# Side-chain recognition between a nanobody and an HTH cro/C1-type protein

The target is an HTH cro/C1-type domain-containing protein.

Target sequence: MTSRSSTTTRGARKVRERPRFVHPGEFLAEGLSELGMSQAEFARTIGVSPMRISHVVKGSRPVTAELALLFGRAFDQSADYWLNLQRQFDLEMAEQLLGGRLDSVKPIR

Starting nanobody, numbered sequentially rather than by an antibody scheme: QLQLVESGGGLVQAGGSMRLSCAASRNIVFATMGWHRQAPGKQRELVAKIAFRRTDYADSVKGRFTISRDNTKNTVYLQMNSLKVEDTAVYYCAAVLGPGKPDYWGQGTQVTVSS

Computed backbone of the complex, before any changes:
Amino acid sequence: MTSRSSTTTRGARKVRERPRFVHPGEFLAEGLSELGMSQAEFARTIGVSPMRISHVVKGSRPVTAELALLFGRAFDQSADYWLNLQRQFDLEMAEQLLGGRLDSVKPIR
Amino acid sequence: QLQLVESGGGLVQAGGSMRLSCAASRNIVFATMGWHRQAPGKQRELVAKIAFRRTDYADSVKGRFTISRDNTKNTVYLQMNSLKVEDTAVYYCAAVLGPGKPDYWGQGTQVTVSS
Repeated sequence: MTSRSSTTTRGARKVRERPRFVHPGEFLAEGLSELGMSQAEFARTIGVSPMRISHVVKGSRPVTAELALLFGRAFDQSADYWLNLQRQFDLEMAEQLLGGRLDSVKPIR
Repeated sequence: QLQLVESGGGLVQAGGSMRLSCAASRNIVFATMGWHRQAPGKQRELVAKIAFRRTDYADSVKGRFTISRDNTKNTVYLQMNSLKVEDTAVYYCAAVLGPGKPDYWGQGTQVTVSS
């Protein structure tokens, strides 16, 4: 139940904290599991390679506009559902990567 | 078309508990599902919503109500504990599929809390 909080310090490289927003691929994997559908089955249904779906699920590939449209058709939902999840993840990741550099950028007067 | 049918309402004493169910006519795995309520003479208000593991509640029900879903049954639940007379309303199930799609609503189920 309880996951172990792990912050490693002391002579180690800075460990990246987990982002607040989950990669859209985790939602896809959970949804497919609840539907009783394999990733390969889903890939065939929407006409893309299973590798492409696997990479999204693993979080190594984003949900693109094309995938969002295909997902929306398959799940009877707006493509924006998926794009909004991706946008939130991307902003969170970028914010963490930029760190103090983001705070250095001041509004143009 | 997505159809939503609420059940589980009725009469309950203050301090009691009740569980509402909302059965969907097809899978709701990727829908944002919610419960709204409307008391006589008042505007319909959001009570709770759920999308995957994310839930959100109106302040008036936090700690007393719990929304959950069972996607294998295409059903969303609202567990209502510590009920108050102020919770008396018609409760509606709603499904939001995103921009460009209509919202879908059930017919509602009456919940009456007596003191």

All structures here, and all judgments of whether binding rises or falls, are computational predictions that no experiment has checked.

## CDR2 and the surface around target Phe27

The first mutant carries Arg54Ser in the binder's CDR2, where the arginine only grazes target Val22, Phe27 and Gln88. It ranks higher than the starting design and becomes the current lead. The serine makes no lasting contact, but binder Phe52 now rests against target Gly31, and binder Arg53 against target Phe27. Removing a long, charged side chain from a largely nonpolar patch may let its neighbours settle.

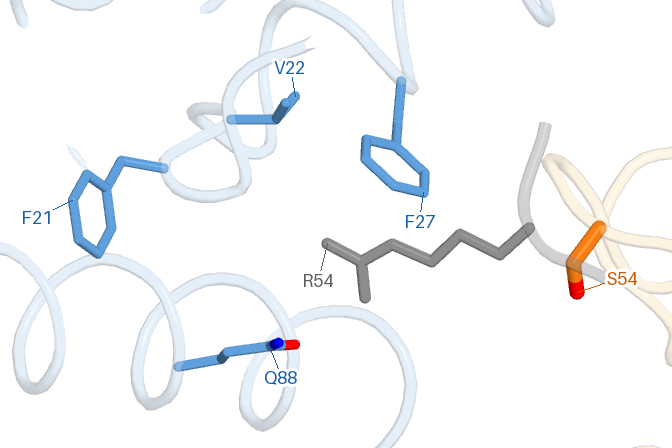
Arg54Ser beside target Phe21, Val22, Phe27 and Gln88, with the old side chain in gray, the new one in orange and target residues in blue. The close-ups each come from a single predicted structure, whose polar contacts are dashed; the discussion ignores those that don't recur across predictions.

Phe30Met and Phe52Ile together replace two aromatic rings. In CDR1, Phe30 lies against target Phe27, Gly31, Phe75, Tyr81 and Trp82, while Phe52 covers target Phe27, Glu30 and Gly31. The double mutant ranks lower. Met30 occupies much the same aromatic site, and Ile52 meets target Phe27, Glu30 and Glu34. Flat rings probably fit these surfaces better than flexible or branched chains, although the loss cannot be assigned to either replacement.

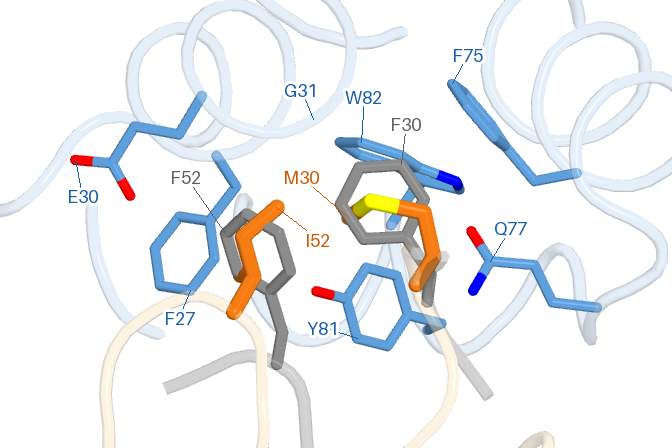
Phe30Met and Phe52Ile among target Phe27, Glu30, Gly31, Phe75, Tyr81 and Trp82.

The next mutant combines Ala51Phe in CDR2 with Lys101Gln in CDR3. Ala51 has no stable partner, whereas Lys101 forms a salt bridge with target Asp76 and leans on Gln77. This pair ranks higher, and both replacements enter the current lead. The binder shifts, with Phe51 against target Pro19, Phe27 and Leu85 and Gln101 hydrogen-bonded to the backbone of target Asp76. Covering that hydrophobic patch is a plausible source of the gain, though the glutamine may also contribute.

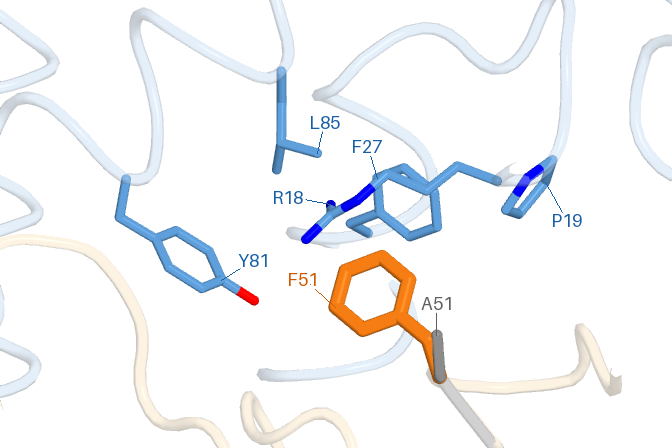
Ala51Phe near target Pro19, Phe27, Tyr81 and Leu85, with the old binder laid onto the new pose.

## CDR1 and the target's aromatic cluster

Phe30Trp enlarges the binder ring that sits among target Gly31, Phe75, Tyr81 and Trp82. The mutant ranks lower than the current lead. Tryptophan keeps these partners and adds target Phe27, but the binder moves, and its CDR3 loses contacts with target Asp76, Asp80 and Tyr81. The larger ring seems to be accommodated at the expense of another loop.

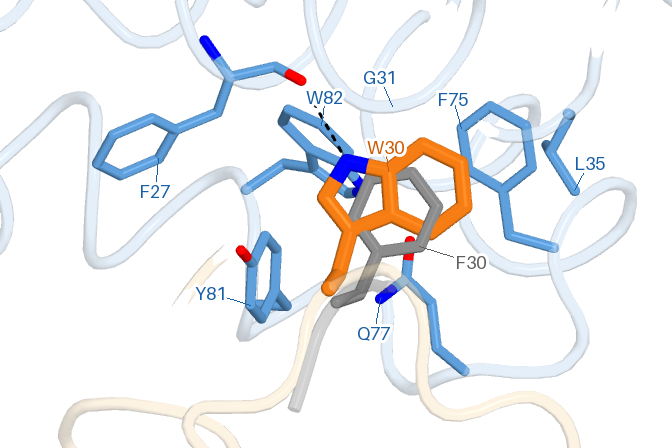
Phe30Trp surrounded by target Phe27, Gly31, Leu35, Phe75, Tyr81 and Trp82.

In the same loop, Asn27Val puts a nonpolar side chain where asparagine just brushes target Leu35. A lower rank follows. Valine only skims target Leu35 and Phe75, and in the altered pose binder Gln101 loses its hydrogen bond to target Asp76. This position may be too peripheral for a hydrophobic group to be usefully buried.

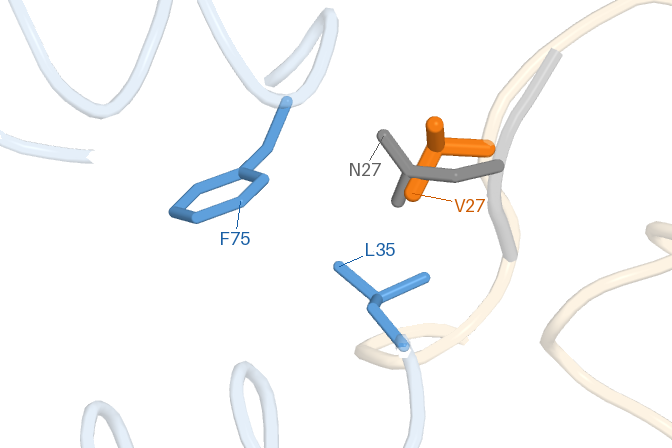
Asn27Val near target Leu35 and Phe75, with the old binder superimposed on the new pose.

## Polar and nonpolar contacts of CDR2 and CDR3

Lys49Asp and Arg53Asn jointly make CDR2 more negative. Lys49 hydrogen-bonds to the backbone of target Arg16, and Arg53 forms a salt bridge with target Glu30. The combination ranks lower. In a shifted pose, Asp49 gains a salt bridge to target Arg16, while Asn53 holds target Glu30 by a hydrogen bond alone. The new ion pair may not repay the loss of the old one, but the two effects cannot be separated.

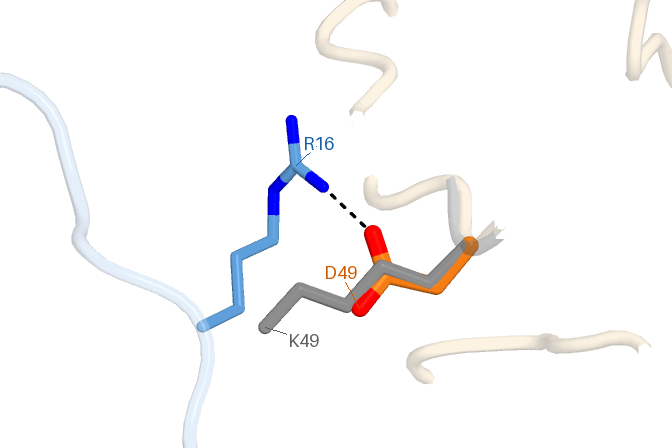
Lys49Asp beside target Arg16, with the old binder laid onto the new pose.

Phe52Trp places a larger ring where the binder meets target Phe27, Glu30 and Gly31. This mutant also ranks lower. Tryptophan touches the same residues, so the contacts do not explain the result. The accompanying shift of the binder suggests that this helix face has little room for extra bulk.

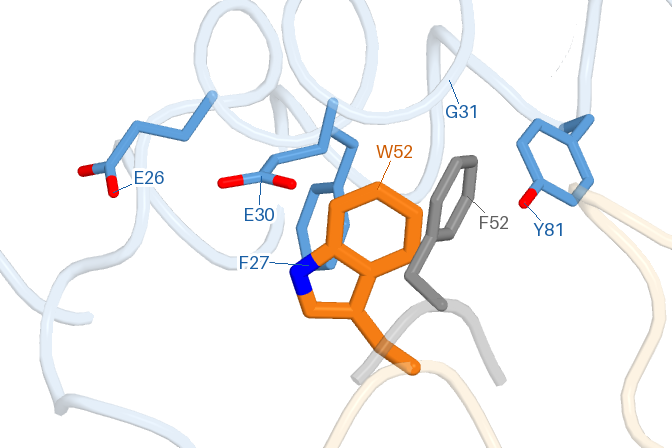
Phe52Trp with target Glu26, Phe27, Glu30, Gly31 and Tyr81.

With Phe51Leu, an aliphatic chain replaces the binder ring lying on target Pro19, Phe27 and Leu85. The mutant ranks about level with the current lead, which keeps its phenylalanine. Leucine reaches only target Phe27, and the binder adjusts so that its Pro99 meets target Asn84. In this setting, a smaller hydrophobic residue appears to suffice.

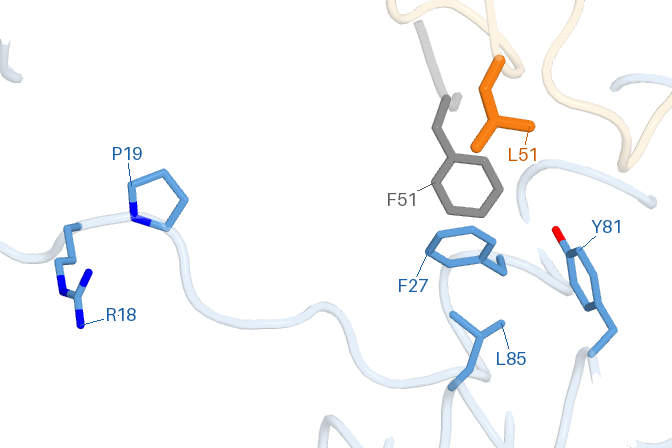
Phe51Leu facing target Arg18, Pro19, Phe27, Tyr81 and Leu85.

In CDR3, Pro99Met replaces a proline that rests on target Asp80 and Tyr81. The result ranks lower. Methionine retains only the Asp80 contact, and as the binder moves, its Gln101 lets go of the target Asp76 backbone. Proline's compact ring probably both shapes the loop and fits against the tyrosine, which a flexible chain does less well.

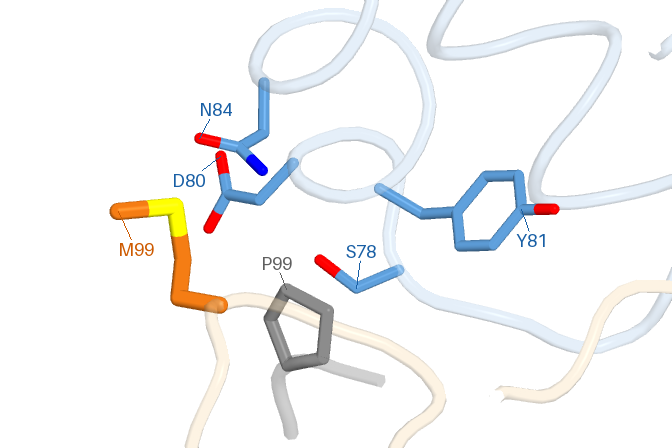
Pro99Met alongside target Ser78, Asp80, Tyr81 and Asn84.

Phe51Asp brings a negative charge to the binder position that covers target Pro19, Phe27 and Leu85. It ranks far lower. Aspartate finds no stable partner, and the displaced binder also loses CDR3 contacts with target Tyr81 and Asp76. A carboxylate is costly to strip of water and gains little from a nonpolar surface, which would explain why it fares so much worse than leucine.

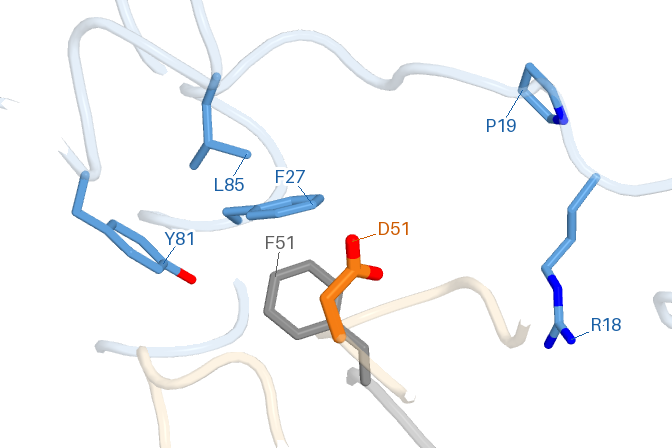
Phe51Asp facing target Arg18, Pro19, Phe27, Tyr81 and Leu85.

## CDR2 and the target's N-terminal segment

Lys49Pro removes the CDR2 lysine that hydrogen-bonds to the backbone of target Arg16. The mutant ranks higher and takes over as the current lead. Pro49 nestles against target Val15 and Glu17, and Leu46 of the binder framework now touches both as well. A compact nonpolar residue may let this target segment lie closer. Shedding a positive charge near an arginine-rich stretch could also help, although the earlier double mutant containing Asp49 cannot settle that point.

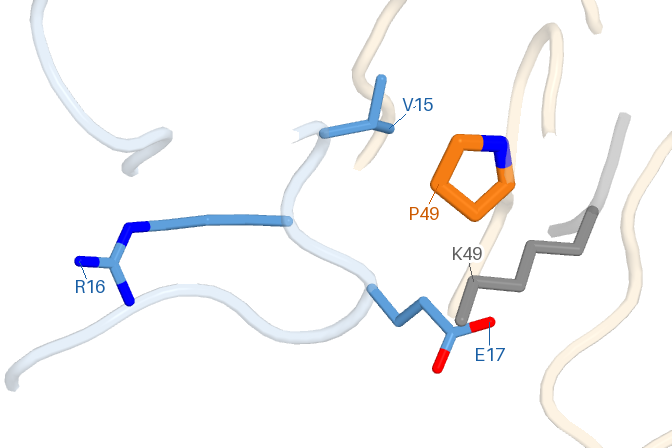
Lys49Pro next to target Val15, Arg16 and Glu17.

Further along CDR2, Thr55Ala trims a residue joined to target Ser3 by a backbone hydrogen bond. This replacement ranks higher too, and is carried into the current lead. Ala55 has no persistent contact, and binder Ser54 also parts from target Ser3. No new interaction accounts for the gain. Possibly, holding the end of a flexible chain in place costs more than the contact returns.

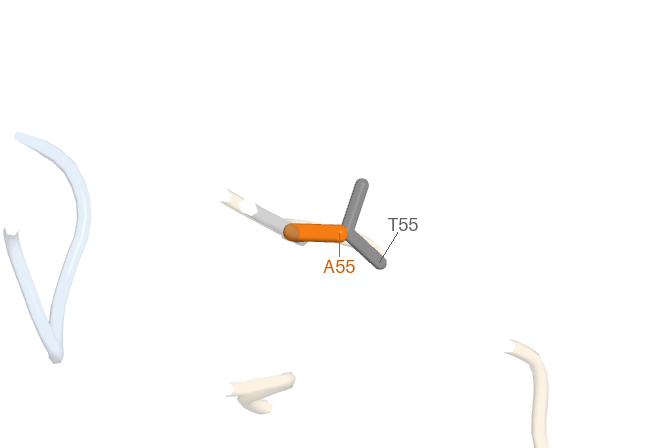
Thr55Ala, with no target residue near enough to be drawn.

Ala58Val adds bulk at a CDR2 position that is only just within reach of target Val15. The ranking is essentially unchanged, and alanine stays. The valine's contact is equally marginal, so its extra methyl groups presumably bury little surface.

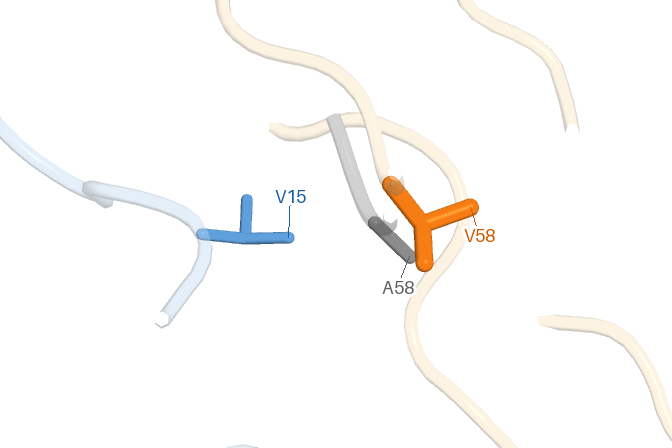
Ala58Val near target Val15.

## CDR2 and CDR3 against the target helices

Arg53Phe replaces a binder arginine that lies along target Glu30 and holds it through a salt bridge and a backbone hydrogen bond. The mutant ranks far lower than the current lead. Phe53 instead makes a backbone-to-backbone hydrogen bond with target Arg16, and the rearrangement draws binder Leu46 and Pro49 off target Val15. The charge pair with Glu30 probably helps position CDR2, a reading consistent with the double mutant containing Asn53.

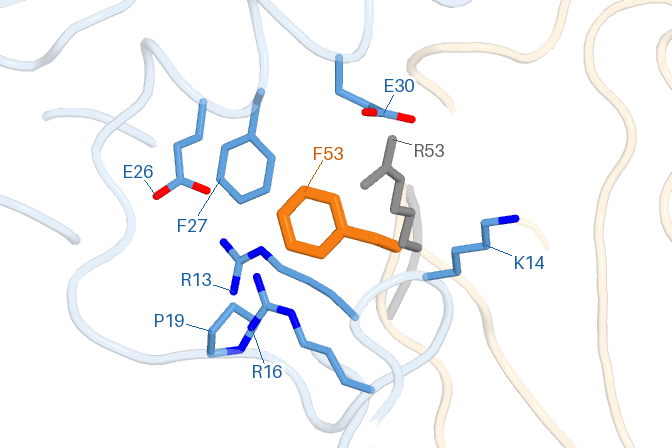
Arg53Phe near target Arg16, Pro19, Phe27 and Glu30, with the old binder superimposed on the new pose.

Phe52Tyr adds a hydroxyl to the binder ring that now contacts target Phe27 and Glu30. The design drops to a far lower rank. Tyrosine keeps both partners and reaches target Val22, but the pose changes and binder Arg53 no longer lies snugly along target Glu30. The hydroxyl may be hard to fit or to solvate here. Together with the tryptophan mutant, this suggests a site closely matched to phenylalanine.

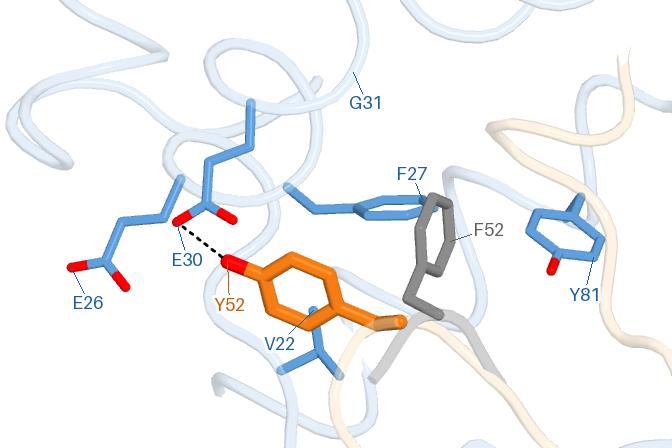
Phe52Tyr among target Val22, Glu26, Phe27, Glu30, Gly31 and Tyr81.

Phe51Leu is now made in a current lead containing Pro49 and Ala55, where Phe51 touches target Arg18, Phe27, Tyr81 and Leu85. This time it ranks far lower. Leucine again reaches only target Phe27, and as the binder shifts, its Leu46 and Pro49 separate from target Glu17. The ring may now support the contacts with the N-terminal segment, which would explain why a replacement tolerated earlier has become costly.

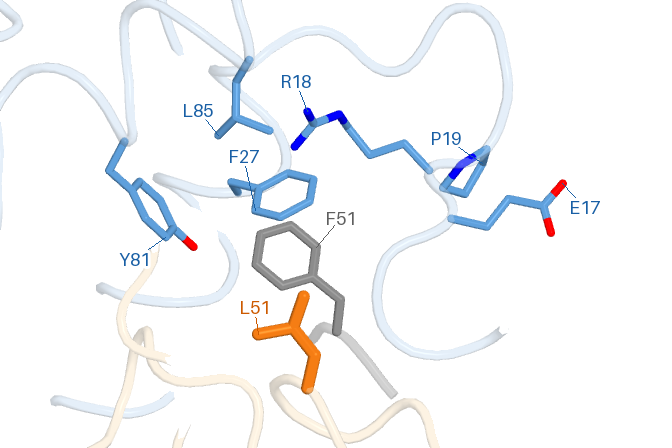
Phe51Leu with target Glu17, Arg18, Pro19, Phe27, Tyr81 and Leu85.

Pro99Lys introduces a positive charge where the CDR3 proline meets target Asp80 and Tyr81. It ranks lower. Lysine forms a salt bridge with Asp80 but, like methionine, gives up Tyr81. The proline's shape and rigidity appear to be worth more than an ion pair that must compete with water.

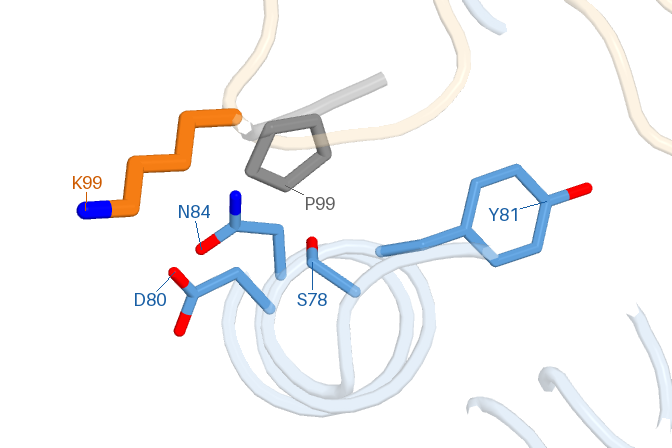
Pro99Lys alongside target Ser78, Asp80, Tyr81 and Asn84.

## The interface as a whole

The best design of the series carries Lys49Pro, Ala51Phe, Arg54Ser, Thr55Ala and Lys101Gln. It ranks far higher than the starting nanobody, and its interface is predicted with confidence.

Its sequence: QLQLVESGGGLVQAGGSMRLSCAASRNIVFATMGWHRQAPGKQRELVAPIFFRSADYADSVKGRFTISRDNTKNTVYLQMNSLKVEDTAVYYCAAVLGPGQPDYWGQGTQVTVSS

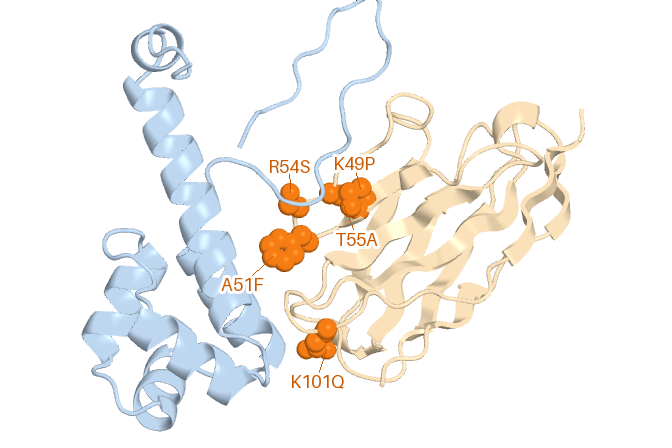
The whole final complex, with the target in pale blue, the binder in pale orange and the side chains that differ from the start as orange spheres.

The predictions favor phenylalanine at binder positions 30, 51 and 52. Phe30 sits among target Leu35, Phe75, Tyr81 and Trp82, while Phe51 and Phe52 share target Phe27. Beside these rings, they favor Arg53 paired with target Glu30, and a proline at 99 against target Asp80 and Tyr81.

Along the target's N-terminal segment, a compact, nonpolar Pro49 is preferred, joining binder Leu46 on target Val15 and Glu17. Small, uncharged residues suit binder positions 54 and 55. The model also pairs binder Asp56 with target Arg13 and binder Asn71 with target Glu34, but neither is varied, and Gln101 is never tested alone.

The predictions disfavor larger rings at binder positions 30 and 52, a hydroxyl at 52, a carboxylate at 51, loss of the arginine at 53 and long, flexible chains at 99. Added hydrophobicity at the marginal positions 27 and 58 brings no predicted gain in binding. Leucine at 51 is tolerated in an earlier design but not in the best one, so a replacement is best judged again whenever its neighbours change.